# Fitting a helical minibinder to a hydrophobic site on a transcriptional regulator

A surface built largely from leucine, valine and alanine offers a binder nonpolar area to bury, but few directional interactions to fix its orientation. The site on this transcriptional regulator poses that problem: a binder must match the shape of its hydrophobic helices while accommodating the charged side chains and exposed backbone around them.

Target sequence: MAERASHRVAPEHTHPDDVPVQTALAALADPVRVTLVRELADSAEWTRSCGSFDVPVGKAALSHHFAVLRGAGLVEQRDEGPKRVNRLRREEFEARFPGLLDLVLRADRAH

Starting minibinder, 73 residues: GPEDLTPAEILFSILRAPEGADDEAALFWLRQYRRKVEQNPGDEQLERDYRILKAYVRAFLREMEALRRRAGQ

In silico complex, binder last:
């Protein structure tokens, strides 16, 4: 599975302090990535594997989306046994980009 | 219509423009969101959201201008 293959190569991360504003905006300017971030915001940290998200994309596209989120300082991935799990870097991202995440998540809520 | 756009959709429109983002396109999309604010007077959250969106779009445009200057353009 893609998750198991990913365990052999550690994912690269960018800390939000090192993220250009353009990169953060581009990461959040995609409805699939906003859905991923919202689901992570609604979940306990380190409980969601990459395959658990309800998004209409295949594995290759999903892997790309997570790479974009890691590069934007929004997501941190960690290997736990055979699974790779995720957390939203909410506090770090908010400190670097005040109000940005809440703006996007609040305006894109279903209701 | 453009007044129904969310901040995420406005960012998508600005960042995905065929020639890349430019000041005119960004200002056009910000103006559409401003019209939504004007149509909902007294909605303080919407006004706050507009201010935040505008600040980040301006920061993006400044960053893109700096990159163009480094490229010698």

The starting design meets the target through its first and third helices. Each variant is compared with the baseline, the best design up to that point. All structures and effects on binding described here are predicted by computation, and none has been measured experimentally.

## L15I/A59Y

L15I/A59Y leaves predicted affinity about the same, and the starting design remains the baseline. In helix 1, Ile15 keeps the contact of Leu15 with target Leu25 but loses Ala26; in helix 3, Tyr59 rests on target Val21 as alanine did. Gains elsewhere, including a hydrogen bond from binder Arg16 to the backbone of target Ala29, may offset losses such as the bond from binder Glu63 to the backbone of target Val21.

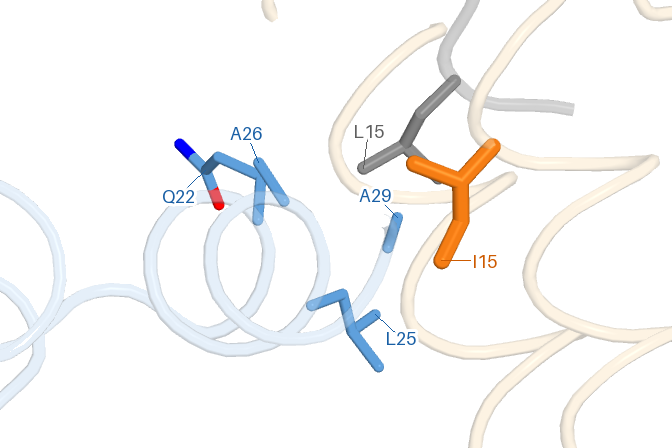
L15I beside target Gln22, Leu25, Ala26 and Ala29, with the old side chain gray, the new one orange and target residues blue. Here and below, any dashes link polar atoms that lie close in one sampled model; the description keeps to bonds found in a majority of the models.

## Y56F

Predicted affinity is lower with Y56F. Tyr56, in helix 3, lies against target Val21, Phe97 and Leu100 and hydrogen-bonds to the backbone of Phe97 and Pro98. Phenylalanine still contacts that loop but lacks the hydroxyl, and the lost hydrogen bonding probably accounts for the decline.

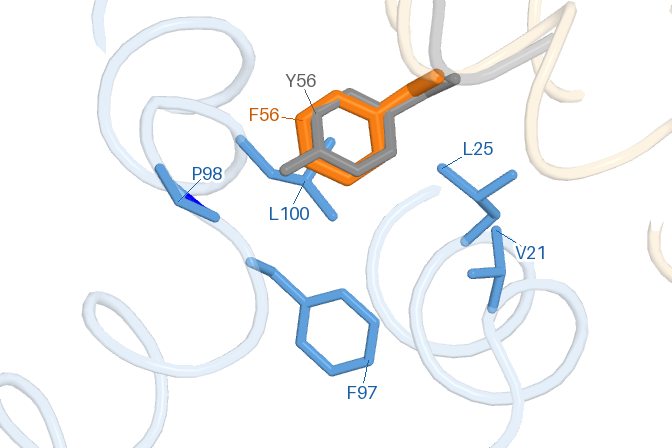
Y56F among target Val21, Leu25, Phe97, Pro98 and Leu100.

## D22S

D22S gives higher predicted affinity and becomes part of the baseline. Binder position 22 lies in a loop, where neither aspartate nor serine makes lasting contact with the target, so the contacts do not explain the gain.

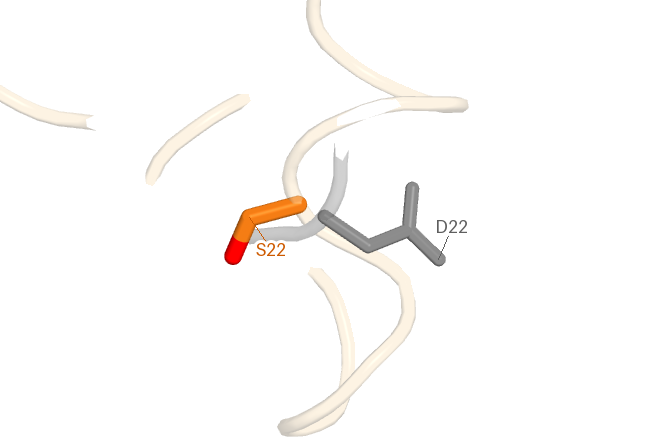
D22S, with no target residue near enough to be drawn.

## L15K/L67I

With L15K/L67I, predicted affinity is much lower. Binder Leu15 sits against target Leu25 and Ala26, whereas Lys15 only grazes Ala26 and Ala29. Position 67, in helix 3, brushes target Gln22 with either side chain. A charge on a nonpolar patch is the likelier cause, although the changes are not separated.

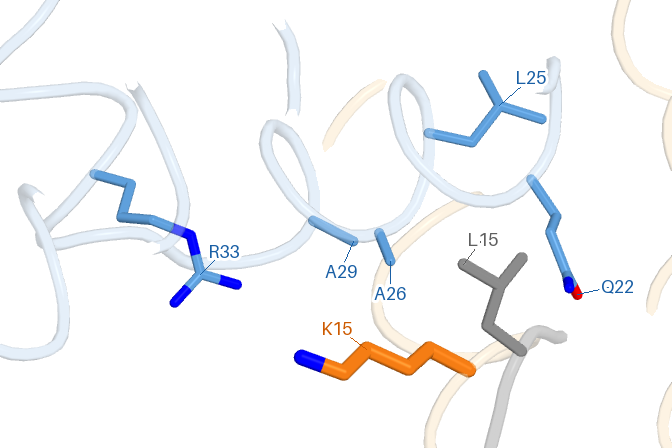
L15K near target Gln22, Leu25, Ala26, Ala29 and Arg33.

## Q39E

Predicted affinity is essentially unchanged by Q39E, which is not kept. The added negative charge sits on helix 2, at a position that engages the target neither before nor after.

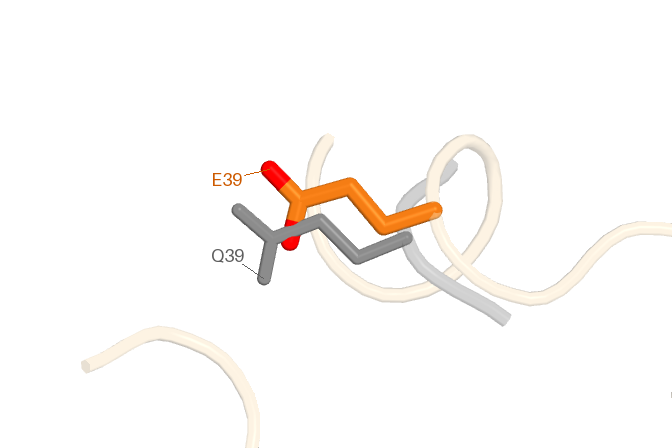
Q39E, with no target residue within drawing distance.

## E19K/Y56N

The E19K/Y56N variant has lower predicted affinity. Position 19, in helix 1, has no persistent target contact with either charge. Binder Asn56 still meets target Leu25 and Leu100, but gives up tyrosine's packing against Phe97 and its hydrogen bonds to the Phe97 and Pro98 backbone. Asparagine can form such bonds but is probably too short here.

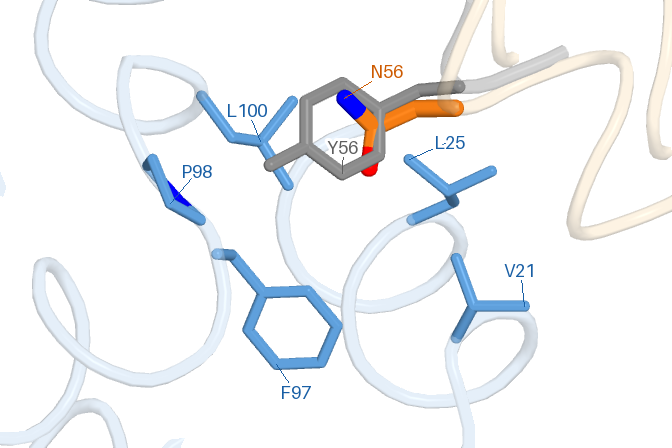
Y56N beside target Val21, Leu25, Phe97, Pro98 and Leu100.

## Y56N

On its own, Y56N lowers predicted affinity. Binder Asn56 retains only target Leu100, and binder Ile52 loses its contact with target Leu103. Removing the ring and its hydroxyl is therefore enough to produce a decline like that of the preceding pair.

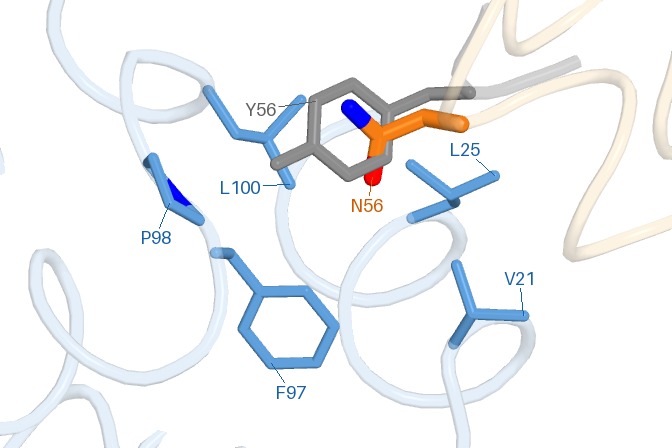
The single change Y56N, with target Val21, Leu25, Phe97, Pro98 and Leu100.

## L15D/Q45M

Predicted affinity falls much lower with L15D/Q45M. Binder Asp15 touches target Ala26 but no longer Leu25, and binder Glu63 loses its contact with target Pro20 and its bond to the Val21 backbone. Met45, in helix 3, lies against target Arg106 just as glutamine did. Suspicion thus falls on the short aspartate, whose charge is costly to shield from water.

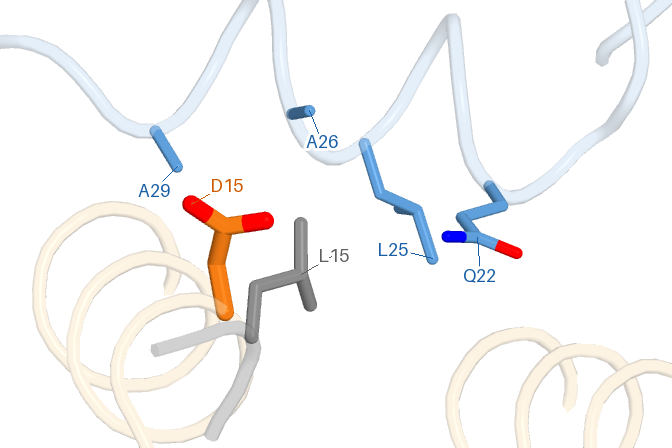
L15D facing target Gln22, Leu25, Ala26 and Ala29.

## G20A/Y56N

G20A/Y56N yields much lower predicted affinity. Binder Asn56 again loses the backbone hydrogen bonds and keeps only target Leu100. The decline exceeds that of Y56N alone, but the contacts do not show why, since position 20 in helix 1 has no stable target partner as glycine or alanine.

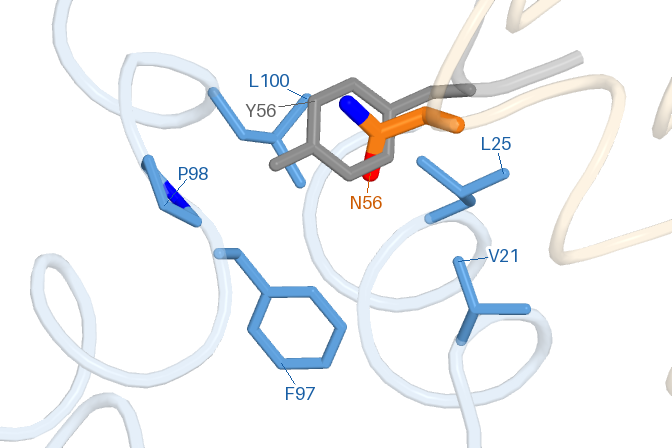
Y56N near target Val21, Leu25, Phe97, Pro98 and Leu100.

## P18A/E19K

For P18A/E19K, predicted affinity is much higher, and both changes join D22S in the baseline. Neither helix 1 position previously held the target; now both form backbone hydrogen bonds to target Gln22. Binder Ala18 also meets target Leu25, while binder Lys19 lies across target Ala26 and Ala29, despite the nearby positive charge of Arg33.

The binder shifts as well. Its Leu11 moves from target Leu25 to Leu103, its Phe12 moves from target Ala29 to Val104, its Ala8 gains target Ala107, and its Pro7 leaves target Leu103. Replacing proline restores a backbone NH and may let the helix settle differently, while lysine's methylene chain suits the alanine surface. Neither change can be credited alone.

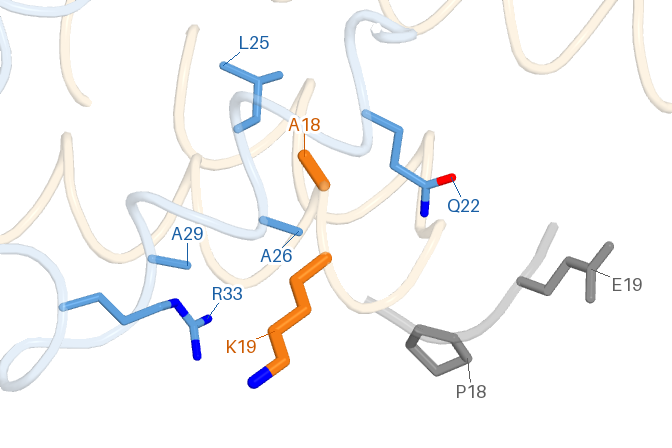
P18A/E19K with target Gln22, Leu25, Ala26, Ala29 and Arg33, the old binder superimposed on the new pose.

## K19F

K19F results in lower predicted affinity. Binder Phe19 avoids the like charge of target Arg33 and keeps Ala26, but loses Ala29 and the backbone bond to Gln22. A new contact between binder Tyr56 and target Val21 does not compensate. A flexible chain may fit here better than a rigid ring.

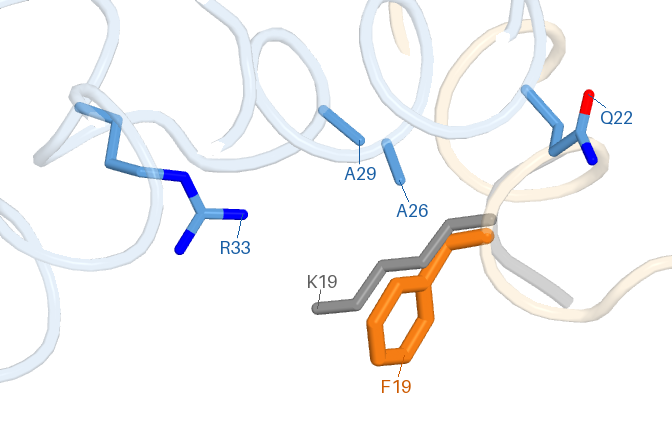
K19F beside target Gln22, Ala26, Ala29 and Arg33.

## L15E

Predicted affinity is much lower after L15E. In this baseline, binder Leu15 nestles against target Leu25, Leu28 and Ala29; glutamate scarcely reaches Ala29. The binder shifts, and its Ala8, Leu11 and Phe12 lose target Ala107, Leu103 and Val104, respectively. A charge at this hydrophobic position appears to unseat much of helix 1, consistent with the earlier lysine and aspartate variants.

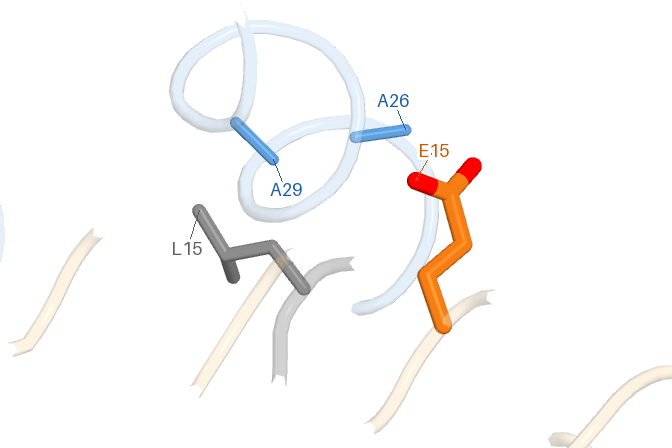
L15E with target Ala26 and Ala29, the old binder overlaid on the new pose.

## L11M/D49E

L11M/D49E makes little difference to predicted affinity and is not retained. Binder Met11 keeps target Leu103 and exchanges Ala107 for Val104. In helix 3, Glu49 preserves aspartate's contact with target Leu103 and its salt bridge to Arg106. Both changes conserve side-chain character, which plausibly explains the tolerance.

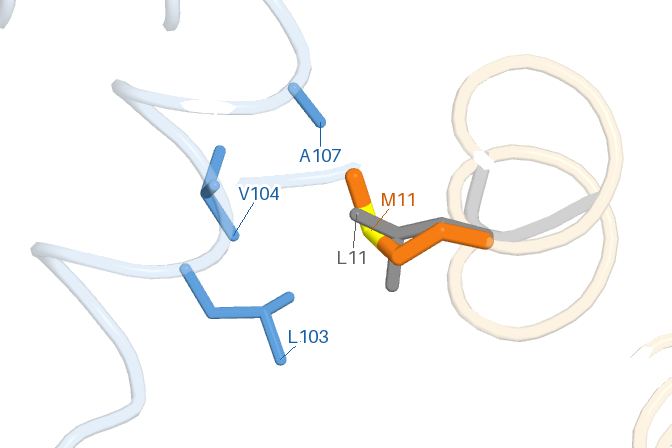
L11M against target Leu103, Val104 and Ala107.

## R51E/Y56N

Combining R51E with Y56N gives lower predicted affinity. The charge reversal in helix 3 involves no lasting target contact. Binder Asn56 keeps target Leu100 but loses the packing against Phe97 and the bonds to the loop backbone, the more evident explanation.

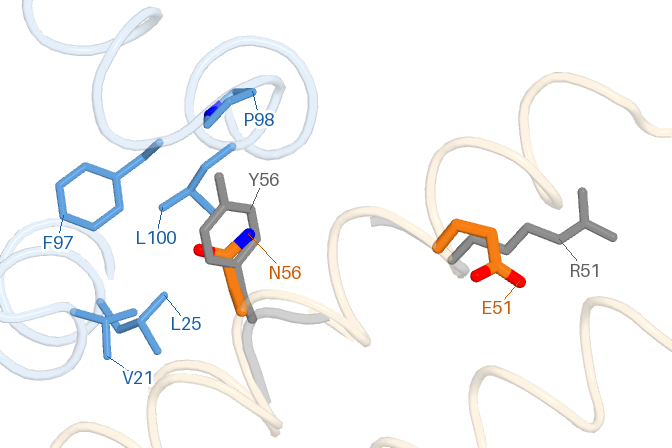
R51E/Y56N with target Val21, Leu25, Phe97, Pro98 and Leu100.

## Q45M/I52R

Predicted affinity holds roughly level with Q45M/I52R, so the baseline stands. Binder Met45 makes only glancing contact with target Arg106, against which glutamine packed. Binder Arg52 gives up isoleucine's contact with target Leu103, but lies on Gly99 and hydrogen-bonds to the Pro98 backbone. The new interactions may balance the lost packing.

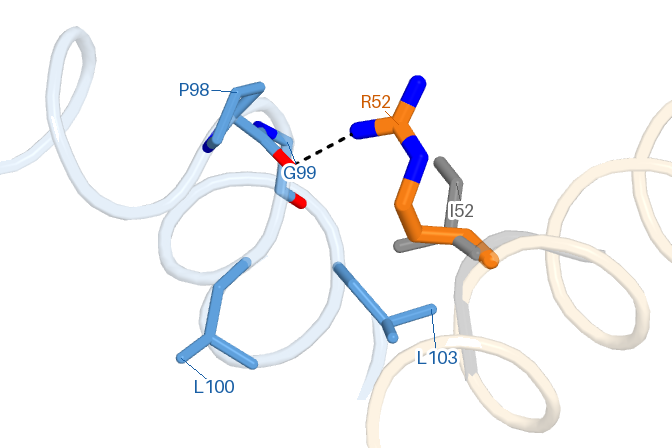
I52R near target Pro98, Gly99, Leu100 and Leu103.

## R48E/Y56N

The R48E/Y56N variant shows much lower predicted affinity. Binder Asn56 is once more left with only target Leu100. Position 48, in helix 3, has no sustained target contact with either charge, so the contacts leave the steeper decline relative to R51E/Y56N unexplained.

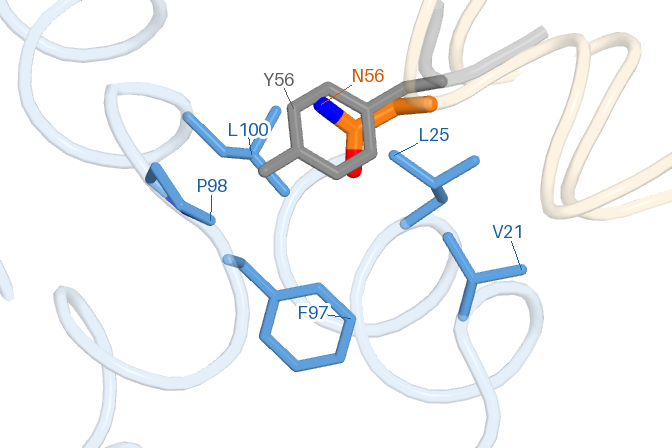
Y56N alongside target Val21, Leu25, Phe97, Pro98 and Leu100.

## E9R/I52L

With E9R/I52L, predicted affinity is much lower. In helix 1, Arg9 loses the faint contact of glutamate with target His111, while binder Leu52 keeps target Leu103 and adds Gly99. These small differences do not account for so large an effect, and neither change is tested alone.

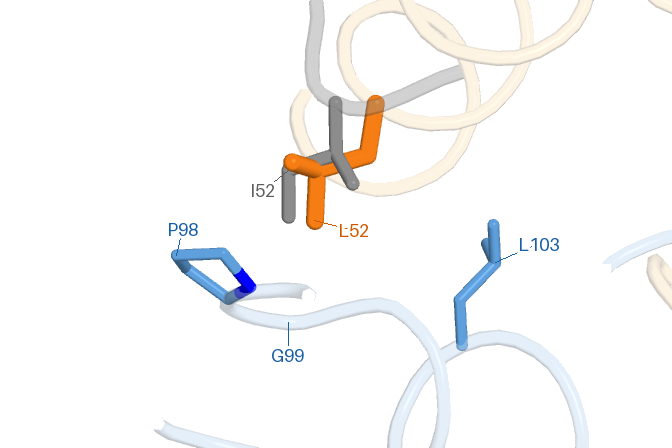
I52L beside target Pro98, Gly99 and Leu103.

## Y56N on the P18A/E19K baseline

Applied alone to this baseline, Y56N makes predicted affinity much lower. Binder Asn56 touches target Val21 and Leu100 but releases Phe97 and Pro98, and binder Ala18 and Lys19 lose their backbone bonds to target Gln22. This suggests that the tyrosine helps position helix 1 as well as its own helix, and shows that a large decline does not require R48E.

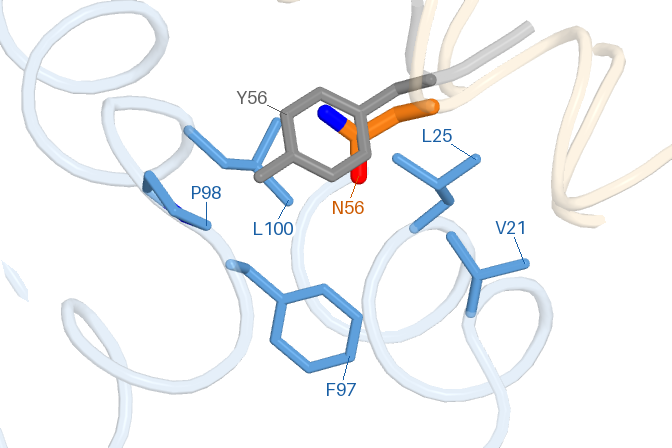
Y56N amid target Val21, Leu25, Phe97, Pro98 and Leu100.

## K19I/E63L

K19I/E63L leads to much lower predicted affinity. The binder adopts a different pose, with its Ile19 on target Ala107, away from lysine's partners Gln22, Ala26 and Ala29. In helix 3, Glu63 had rested on target Pro20 and Val21 and bonded to the backbone of Val21 and Gln22; Leu63 makes no lasting contact. A carboxylate suits the free NH groups at the start of a target helix, so its loss may remove an anchor, though either change could contribute.

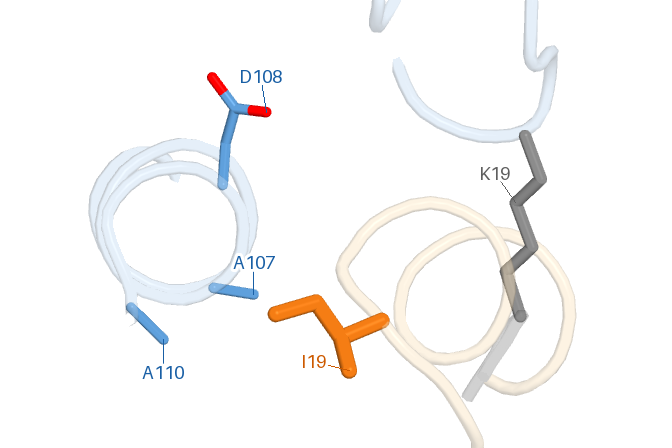
K19I with target Ala107, Asp108 and Ala110, the old binder superimposed on the new pose.

## P18A/E19K/D22S and what the target wants

The best design carries P18A/E19K/D22S. Its predicted affinity is much higher than that of the starting design, and its interface is modelled with confidence.

Final sequence: GPEDLTPAEILFSILRAAKGASDEAALFWLRQYRRKVEQNPGDEQLERDYRILKAYVRAFLREMEALRRRAGQ

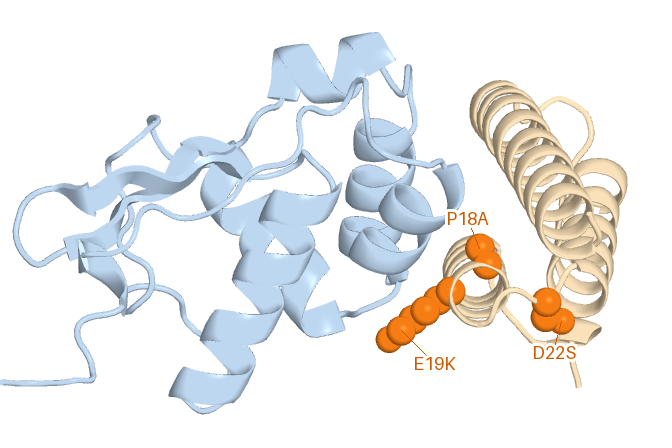
The final complex, with the target pale blue, the binder pale orange and the side chains changed by P18A/E19K/D22S as orange spheres.

The predictions favor a hydrophobic center held in place by hydrogen bonds at its edges. The clearest requirements are an aliphatic side chain such as leucine at binder position 15, against target Leu25, Leu28 and Ala29, and tyrosine at binder position 56, whose ring packs against target Phe97 and Leu100 while its hydroxyl reaches the loop backbone. Binder Ala18 and Lys19 are favored as a pair near target Gln22, and binder Ser22 is favored for reasons the contacts do not reveal.

With less direct support, the predictions favor keeping binder Glu63 at the backbone of target Val21 and Gln22, an acidic residue at binder position 49 opposite target Arg106, and a nonpolar one at binder position 11 against target Leu103. They disfavor a charge at binder position 15, loss of the hydroxyl or ring at 56, phenylalanine at 19, and the combinations E9R/I52L and K19I/E63L.